Antibody mutations against a Methylomonas STAS protein

The target is the sulfate transporter/antisigma-factor antagonist STAS from Methylomonas.

Target sequence: MSFETKIESGILYIKISGRFDFSLHKEFRDASNQFVPDIKKIEVDLSKTDYLDSSALGMLLILRDKAAGNKDAVVIKGATADVKKILQIANFDKLFTVS

Starting antibody Fv, numbered sequentially along each chain: VH: EVQLQQSGPELEKPGASVKISCMASGYTFTRFNMNWVKQSNGKSLEWIGNINLDNGYTRYNQKFKDKATLTVDKSSSTAYMQLKSLTSEDSAVYYCARERVKSVNLGVMDYWGQGTSVTVSS VL: DIVMTQSPATLSVTPGDRVSLSCRASQSVLSFLHWYQQKSHESPRLLIKYASESVIPSRFSGSGSGSDFTLSINSVEPEDVGVYYCQNGLGFLFTFGSGTKLEIK

Predicted complex (target, then binder):
């Protein structure tokens, strides 16, 4: 399990490997607090994420609220087919840019 | 056949502790989370928390964080919930309820134990 | 906390009736809403997950998304007597509705 962040060219990158669950609550909150006026976009890379729970989805929704509901400011990318299916059921493309 | 066999009824005094067991059989124990649910007055359901039966990670409802402790013994395929500092408000039926671990886990409790009645005398 | 409100509290019906049970969330739970049946002296049993996905082929169907959800029974039978609960599956806390008691007559 790993949680990586970087800021590059006005974009906050978050990459989550392994489990995305409540154990990452502090790390996710700290990363989301780096969303200051200089940051135009956040990319959440789930390509190495193999487990999510309900708290992970809650954390993503909190992140959207910090972006003032601008779905184009938060990009969720790289999700597996199983994860994408759940995101589609939830109409996440109405809340985020999902790639 | 899937079974979740819970320990028998408990009658306790205020201030005591009780430990409820939930023994699983008929399936691969470590592929599941175990949820615990309180049913008050024969109707009201409250989620207490859950535990991953493979790695022991726990999640708690904040209301129960200082009341309940969830543990697991993988060798006996048994999950436990301990309730401490009992009061009459802890009198209820307590269920274990399994949840299959998948890529996305959203509290789907697909099989429930028979329940354990806890009565705390006033 | 997301409050789940179920109505009616009690629903009295005749066998063969088509009935609908309502569950409303205080804020959107997307489609992450599950339905359970609890018969007298039994533990709850999962009927529907993710708002509309039936666990076992049955007379029960689920619909809705966001904050308003419905459990439908297309032809009630005496064995359907019991209490029906909805459960939120989103966020940090799973919450249950107060239940709808289904009875015959």
């Amino acid at each position: 399990m790993s949680f990586e962040t970087k800021i590059e060219s006005g974009i906050l990158y978050i990459k989550i490997s392994g489990r995305f669950d409540f154990s990452l609550h502090k790390e996710f909150r700290d990363a989301s607090n780096q969303f200051v006026p200089d940051i135009k976009k956040i990319e959440v890379d789930l390509s190495k994420t193999d487990y999510l729970d309900s708290s992970a989805l809650g954390m993503l929704l909190i992140l959207r609220d910090k972006a003032a509901g601008n779905k184009d400011a938060v990009v969720i990318k790289g999700a597996t087919a199983d994860v994408k299916k759940i995101l589609q059921i939830a109409n996440f493309d109405k809340l985020f840019t999902v790639s | 056949e899937v079974q979740l066999q819970q320990s028998g009824p408990e009658l306790e005094k205020p201030g005591a502790s009780v430990k409820i067991s939930c023994m699983a059989s008929g399936y691969t124990f470590t592929r599941f989370n175990m949820n615990w649910v309180k049913q008050s007055n024969g109707k009201s359901l409250e989620w207490i928390g859950n535990i991953n039966l493979d790695n022991g990670y726990t999640r708690y409802n904040q209301k129960f964080k200082d009341k309940a402790t969830l543990t697991v013994d993988k060798s006996s395929s048994t999950a436990y919930m301990q309730l401490k500092s009992l009061t009459s408000e802890d009198s209820a039926v307590y269920y274990c309820a399994r949840e299959r671990v998948k890529s996305v886990n959203l509290g789907v409790m697909d099989y429930w134990g028979q329940g354990t009645s806890v009565t705390v005398s006033s | 906390d997301i409050v789940m409100t179920q109505s009616p509290a009690t629903l009295s019906v005749t066998p063969g009736d088509r009935v609908s049970l309502s569950c409303r969330a205080s804020q959107s739970v997307l489609s992450f809403l599950h339905w359970y049946q609890q018969k007298s002296h039994e533990s709850p049993r999962l009927l529907i997950k993710y708002a509309s996905e039936s666990v076992i082929p049955s007379r029960f169907s689920g619909s809705g998304s966001g904050s308003d959800f419905t459990l439908s029974i297309n032809s009630v039978e005496p064995e359907d007597v019991g209490v029906y609960y909805c459960q939120n599956g989103l966020g940090f806390l799973f919450t249950f509705g107060s239940g709808t008691k289904l009875e015959i007559k």

All structures and binding effects described here are computer predictions, not laboratory measurements.

1. How do light-chain p.Leu30Arg and p.Gly89Asp affect the starting design? Result: Predicted affinity decreases sharply. Light-chain Leu30 originally rests against target Ala90, Phe92 and Leu95, while light-chain Gly89 grazes target Ser54. The mutant cannot be placed reliably. Charge may suit these sites poorly, but the two effects cannot be separated, and the starting design remains the current lead.

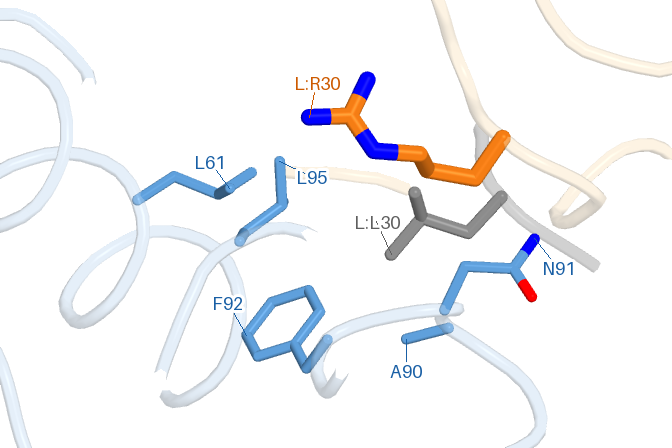
Light-chain p.Leu30Arg (old side chain gray, new orange) is shown with target Ala90, Phe92 and Leu95 (blue). Only one of the repeated predictions is pictured each time, with dashes for its possible hydrogen bonds; the description keeps to bonds found in a majority of the models.

2. What follows from heavy-chain p.Leu106Gln with light-chain p.Phe92Leu? Result: A large predicted loss. In the current lead, heavy-chain Leu106 meets target Ser54 and Leu57, and light-chain Phe92 nestles among target Phe22, His25, Ser55, Met59 and Ile62. No dependable complex emerges for the mutant, perhaps because the pair gives up too much nonpolar packing.

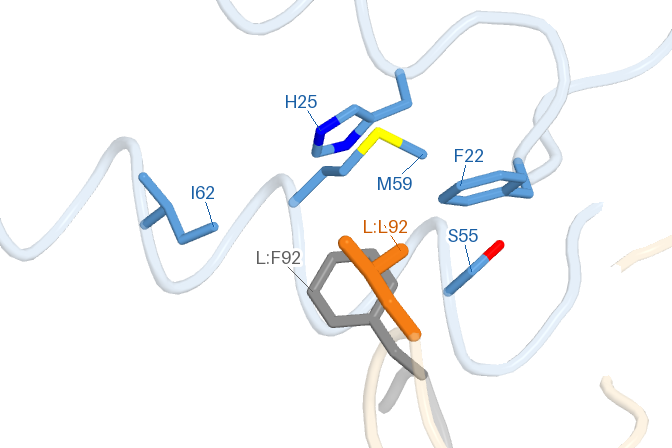
Light-chain p.Phe92Leu is shown with target Phe22, His25, Met59 and Ile62.

3. What does light-chain p.Phe32Met do alone? Result: The design is less likely to bind, by the model. The ring spans target Leu57, Ile86 and Ala90, whereas methionine keeps only Ala90. A flexible chain seems to cover this hydrophobic patch less well.

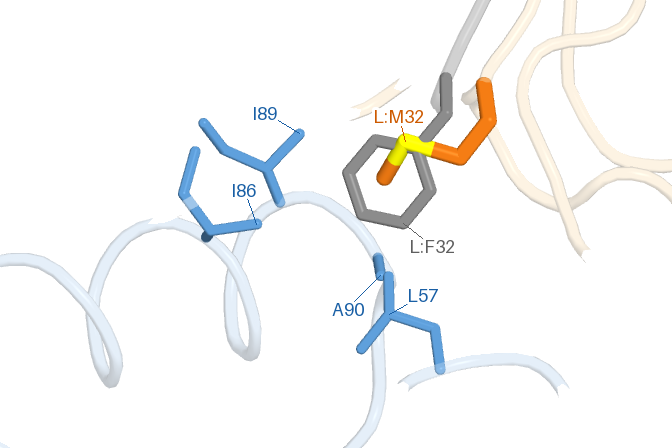
Light-chain p.Phe32Met is shown with target Leu57, Ile86 and Ala90.

4. How does heavy-chain p.Leu106Val, in CDR-H3, fare? Result: Predicted affinity increases, and this becomes the current lead. Valine keeps target Ser54 but releases Leu57. Elsewhere, light-chain Ser31 gains target Ala90, and heavy-chain Val104 loses target Leu52. These contacts do not readily explain the gain, though a compact side chain may let the loop settle better.

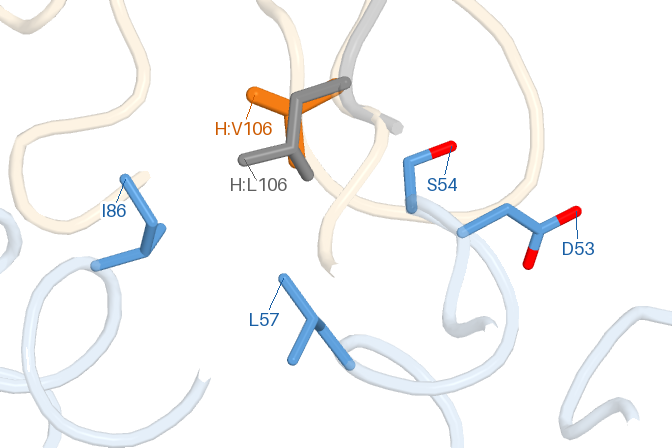
Heavy-chain p.Leu106Val is shown with target Ser54 and Leu57.

5. What happens with heavy-chain p.Tyr57Asn and light-chain p.Phe32Tyr? Result: A predicted loss. Heavy-chain position 57 gives up most of its contact with target Arg19, while light-chain Tyr32 retains target Leu57 and Ala90. Either the lost packing or a hydroxyl beside nonpolar residues could be responsible.

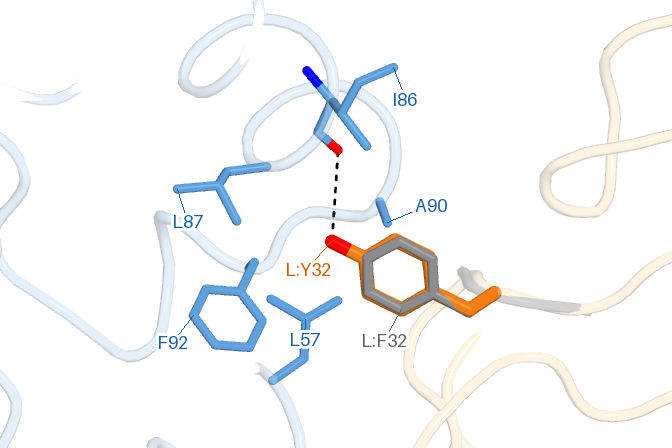
Light-chain p.Phe32Tyr is shown with target Leu57 and Ala90.

6. What about light-chain p.Leu30Tyr and p.Ser31Asp, both in CDR-L1? Result: Predicted affinity decreases. Tyrosine keeps target Leu61 and Leu95 but loses target Phe92. Aspartate only brushes target Ile89 and Asn91, where serine lay against Ala90 and hydrogen-bonded to Asn91. Either mutation may contribute.

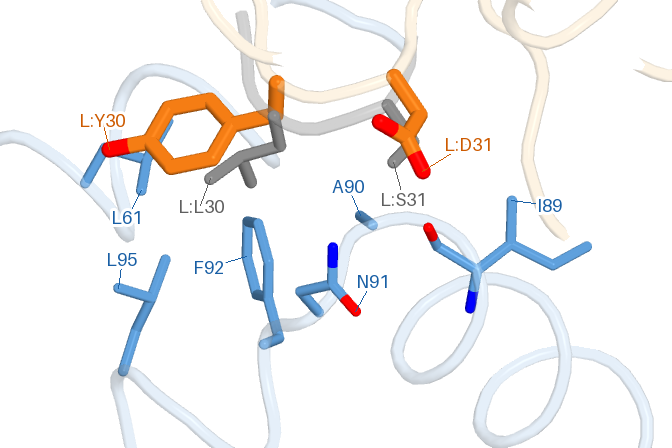
Light-chain p.Leu30Tyr and p.Ser31Asp are shown with target Leu61, Asn91 and Leu95.

7. How do heavy-chain p.Arg59Leu and light-chain p.Leu30Trp fare together? Result: The design is far less likely to bind, by the model. Heavy-chain Arg59 forms a salt bridge with target Asp53 and a hydrogen bond to Ser54, neither possible for a leucine side chain. Tryptophan may also crowd target Leu61, Phe92 and Leu95, but the mutant's placement is too uncertain to tell.

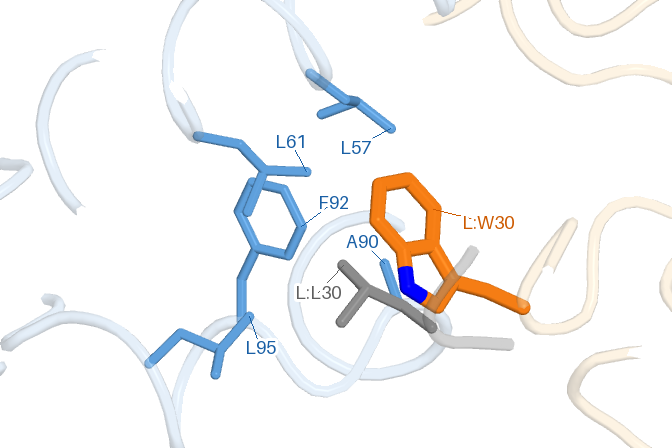
Light-chain p.Leu30Trp is shown with target Leu61, Phe92 and Leu95.

8. What comes of heavy-chain p.Phe32Leu, p.Asn52Tyr and p.Ser103Pro with light-chain p.Leu93Val? Result: A predicted gain, and all four enter the current lead. Heavy-chain Tyr52 newly reaches target Arg19, and heavy-chain Asn33 gains a hydrogen bond to target Tyr51. The proline skims target Asp82, while heavy-chain positions 103 and 105 lose backbone bonds to target Leu52. The other two mutated sites make no lasting contact before or after. No single mutation can be credited.

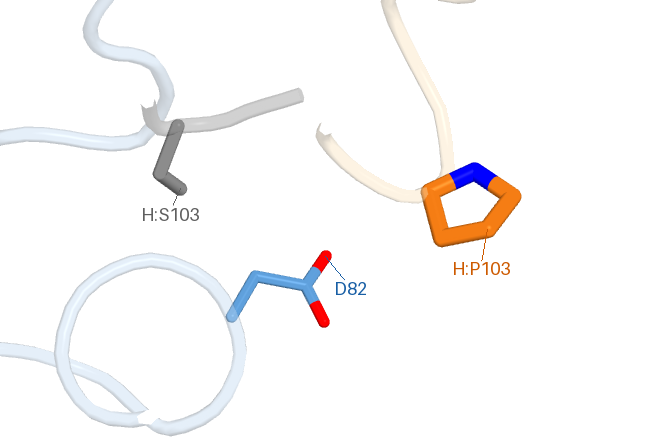
Heavy-chain p.Ser103Pro is shown near target Asp82, with the old binder overlaid on the new pose.

9. What does light-chain p.Ser31Asp do by itself? Result: Predicted affinity decreases. In the current lead, serine touches target Ile89 and hydrogen-bonds to its backbone; aspartate only grazes Ile89, Ala90 and Asn91. Consistent with round 6, a small, neutral hydrogen-bonding residue appears preferable here.

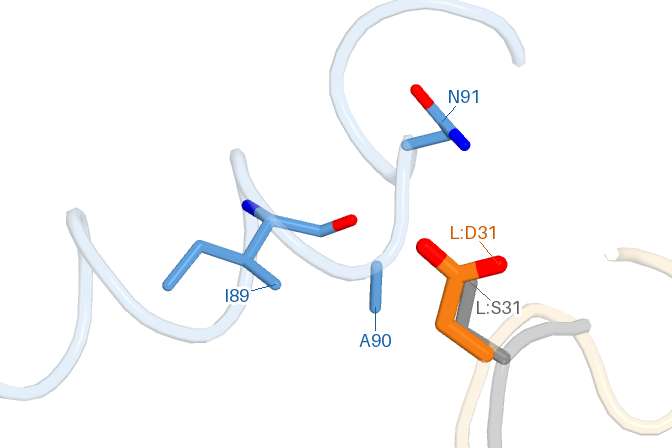
Light-chain p.Ser31Asp is shown with target Ile89, Ala90 and Asn91.

10. What is the effect of heavy-chain p.Lys102Gly and p.Val106Leu with light-chain p.Ser31Lys and p.Phe94Trp? Result: Predicted affinity decreases greatly. Glycine removes a salt bridge to target Asp82, leucine loses target Ile86, and the new lysine lacks serine's bond to target Ile89. Tryptophan stays against target Ser54 and adds a hydrogen bond, which apparently cannot offset the combined cost.

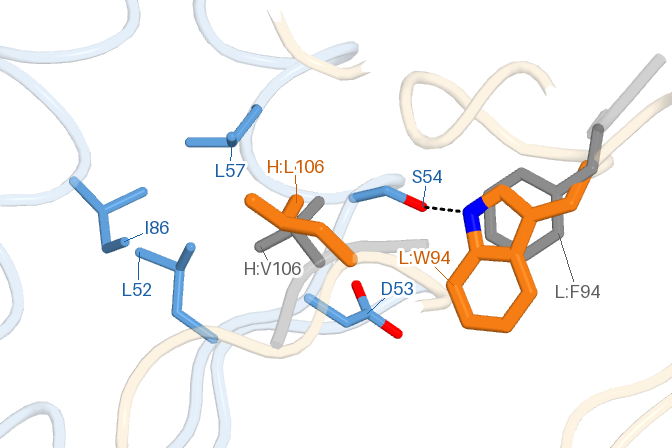
Heavy-chain p.Val106Leu and light-chain p.Phe94Trp are shown with target Ser54, Leu57 and Ile86.

11. How do heavy-chain p.Tyr52Gln and p.Tyr57Glu, in CDR-H2, perform? Result: A large predicted loss. Glutamine exchanges packing against target Arg19 for a hydrogen bond. Glutamate abandons target Phe22 and Ser23 and lies near target Asp21, where like charges probably repel. Heavy-chain Val106 also loses target Leu57 and Ile86.

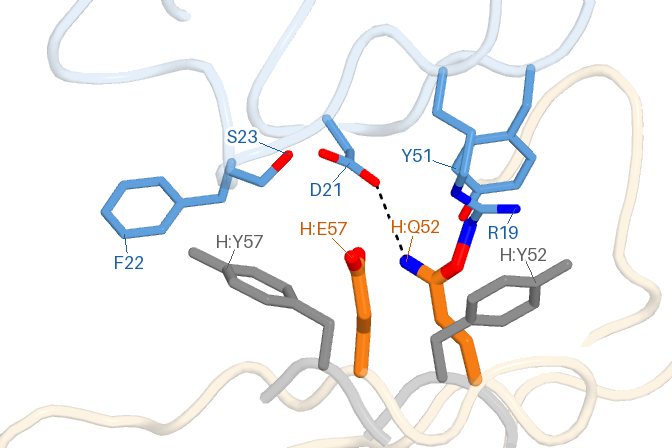
Heavy-chain p.Tyr52Gln and p.Tyr57Glu are shown with target Arg19, Asp21 and Phe22.

12. What does light-chain p.Gly89Arg, in CDR-L3, do? Result: By the model, binding becomes far less likely. Glycine only just reaches target Ser54, yet with arginine no trustworthy complex appears. Together with round 1, this suggests little tolerance for bulk or charge, possibly because the loop's shape depends on glycine.

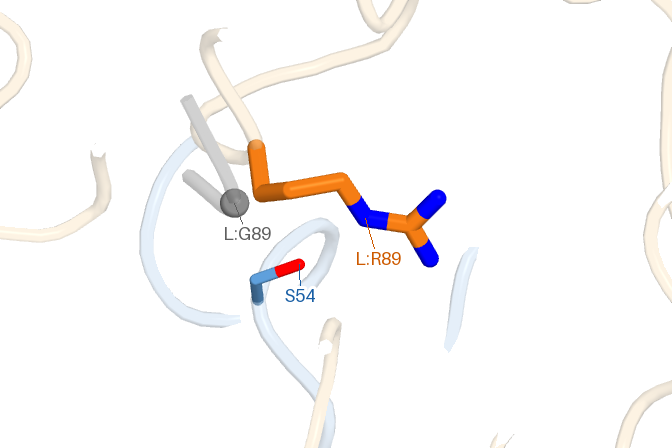
Light-chain p.Gly89Arg is shown with target Ser54.

13. What follows from heavy-chain p.Tyr57Asn and p.Val104Asn? Result: The design is more likely to bind, by the model, and both mutations join the current lead. Heavy-chain Asn104 keeps valine's contacts with target Tyr51, Asp82 and Ile86, adding hydrogen bonds to the target Leu52 backbone and, through its own backbone, to Asp82. Heavy-chain Asn57 loses target Phe22 and merely skims Ser23. The new bonds plausibly explain the gain, although neither mutation is isolated.

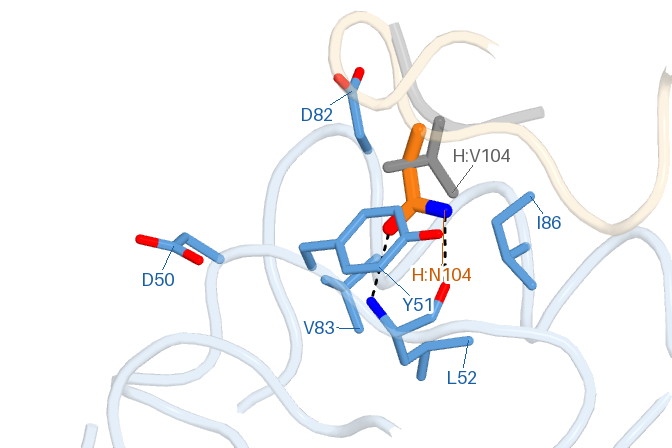
Heavy-chain p.Val104Asn is shown with target Tyr51, Leu52, Asp82 and Ile86.

14. How does light-chain p.Leu30Phe fare? Result: A predicted loss. The ring adds target Leu61 and Ala90 to leucine's contact with Leu95, but heavy-chain Val106 loses target Leu57. Extra bulk here may disturb the fit elsewhere.

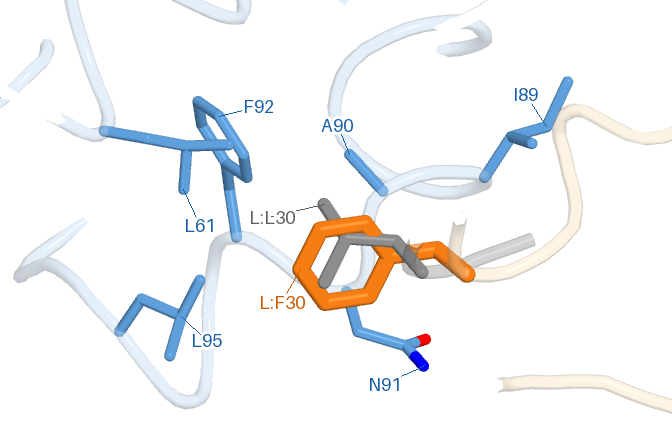
Light-chain p.Leu30Phe is shown with target Leu61, Ala90 and Leu95.

15. What happens with heavy-chain p.Tyr52Gly? Result: Predicted affinity is essentially unchanged, so the current lead stays. Tyrosine's packing against target Arg19 disappears, but heavy-chain Asp54 forms a salt bridge with that arginine, and heavy-chain Asn57 hydrogen-bonds to target Asp21. These may compensate, even though heavy-chain Arg31 brings a like charge near target Arg19.

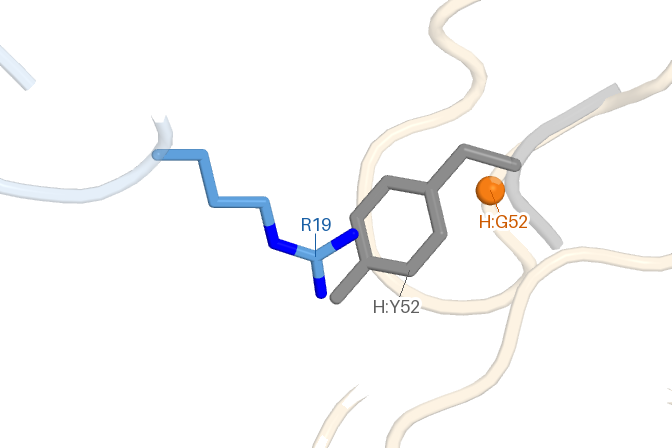
Heavy-chain p.Tyr52Gly is shown with target Arg19.

16. What comes of heavy-chain p.Tyr52Ala with p.Asn104Val? Result: Predicted affinity decreases. Alanine hardly reaches target Arg19, which again pairs with heavy-chain Asp54. Valine retains target Tyr51 and Ile86 but loses the hydrogen bonds to Leu52 and Asp82. Since removing the tyrosine is tolerated in round 15, losing the asparagine is the likelier cause.

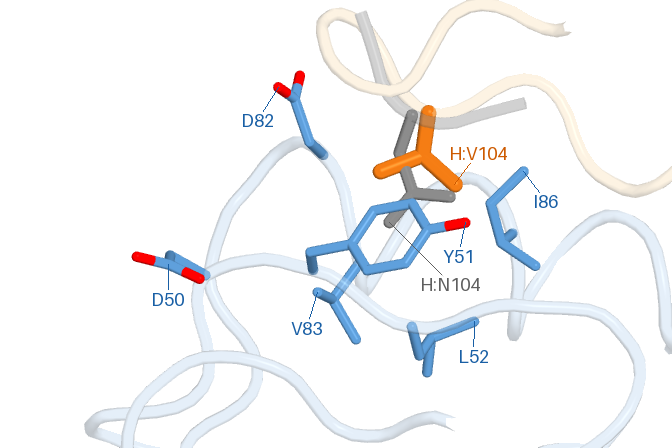
Heavy-chain p.Asn104Val is shown with target Tyr51, Leu52, Asp82 and Ile86.

The best design overall comes from round 13 and shows a large predicted gain over the start. It carries heavy-chain p.Phe32Leu, p.Asn52Tyr, p.Tyr57Asn, p.Ser103Pro, p.Val104Asn and p.Leu106Val, plus light-chain p.Leu93Val.

Final sequence: VH: EVQLQQSGPELEKPGASVKISCMASGYTFTRLNMNWVKQSNGKSLEWIGNIYLDNGNTRYNQKFKDKATLTVDKSSSTAYMQLKSLTSEDSAVYYCARERVKPNNVGVMDYWGQGTSVTVSS VL: DIVMTQSPATLSVTPGDRVSLSCRASQSVLSFLHWYQQKSHESPRLLIKYASESVIPSRFSGSGSGSDFTLSINSVEPEDVGVYYCQNGLGFVFTFGSGTKLEIK

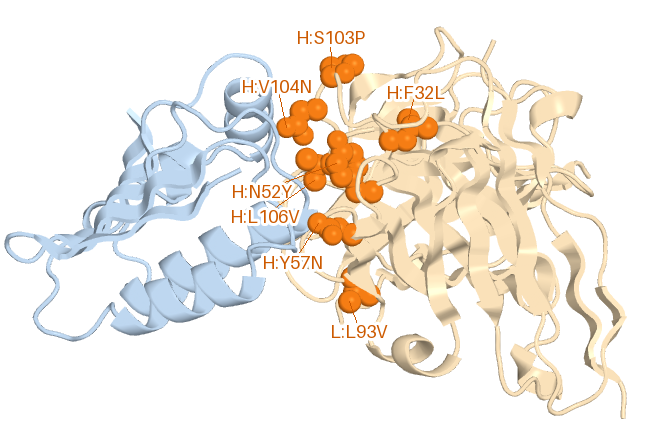
The final complex shows the target in pale blue and the binder in pale orange, with side chains that differ from the start as orange spheres.

Against this target's helices, the predictions favor nonpolar side chains of fitting size. Light-chain Phe32 covers target Leu57, Ile86, Ile89 and Ala90, and light-chain Phe92 sits among target Phe22, His25, Met59 and Ile62. Compact heavy-chain Val106 and light-chain Leu30 add to this packing, as do the unvaried light-chain Tyr50 and Leu90.

They also favor well-placed polar partners: heavy-chain Arg59 for target Asp53 and Ser54, heavy-chain Asn104 for target Leu52 and Asp82, and light-chain Ser31 for the target Ile89 backbone. Light-chain Gly91 supplies backbone bonds to target Ser54 and Ser55, while the ring at heavy-chain position 52 appears dispensable.

The predictions argue against large or charged replacements for light-chain Gly89, charge at light-chain position 31, aromatic bulk at light-chain position 30, methionine at light-chain position 32 and, more tentatively, an acidic side chain near target Asp21.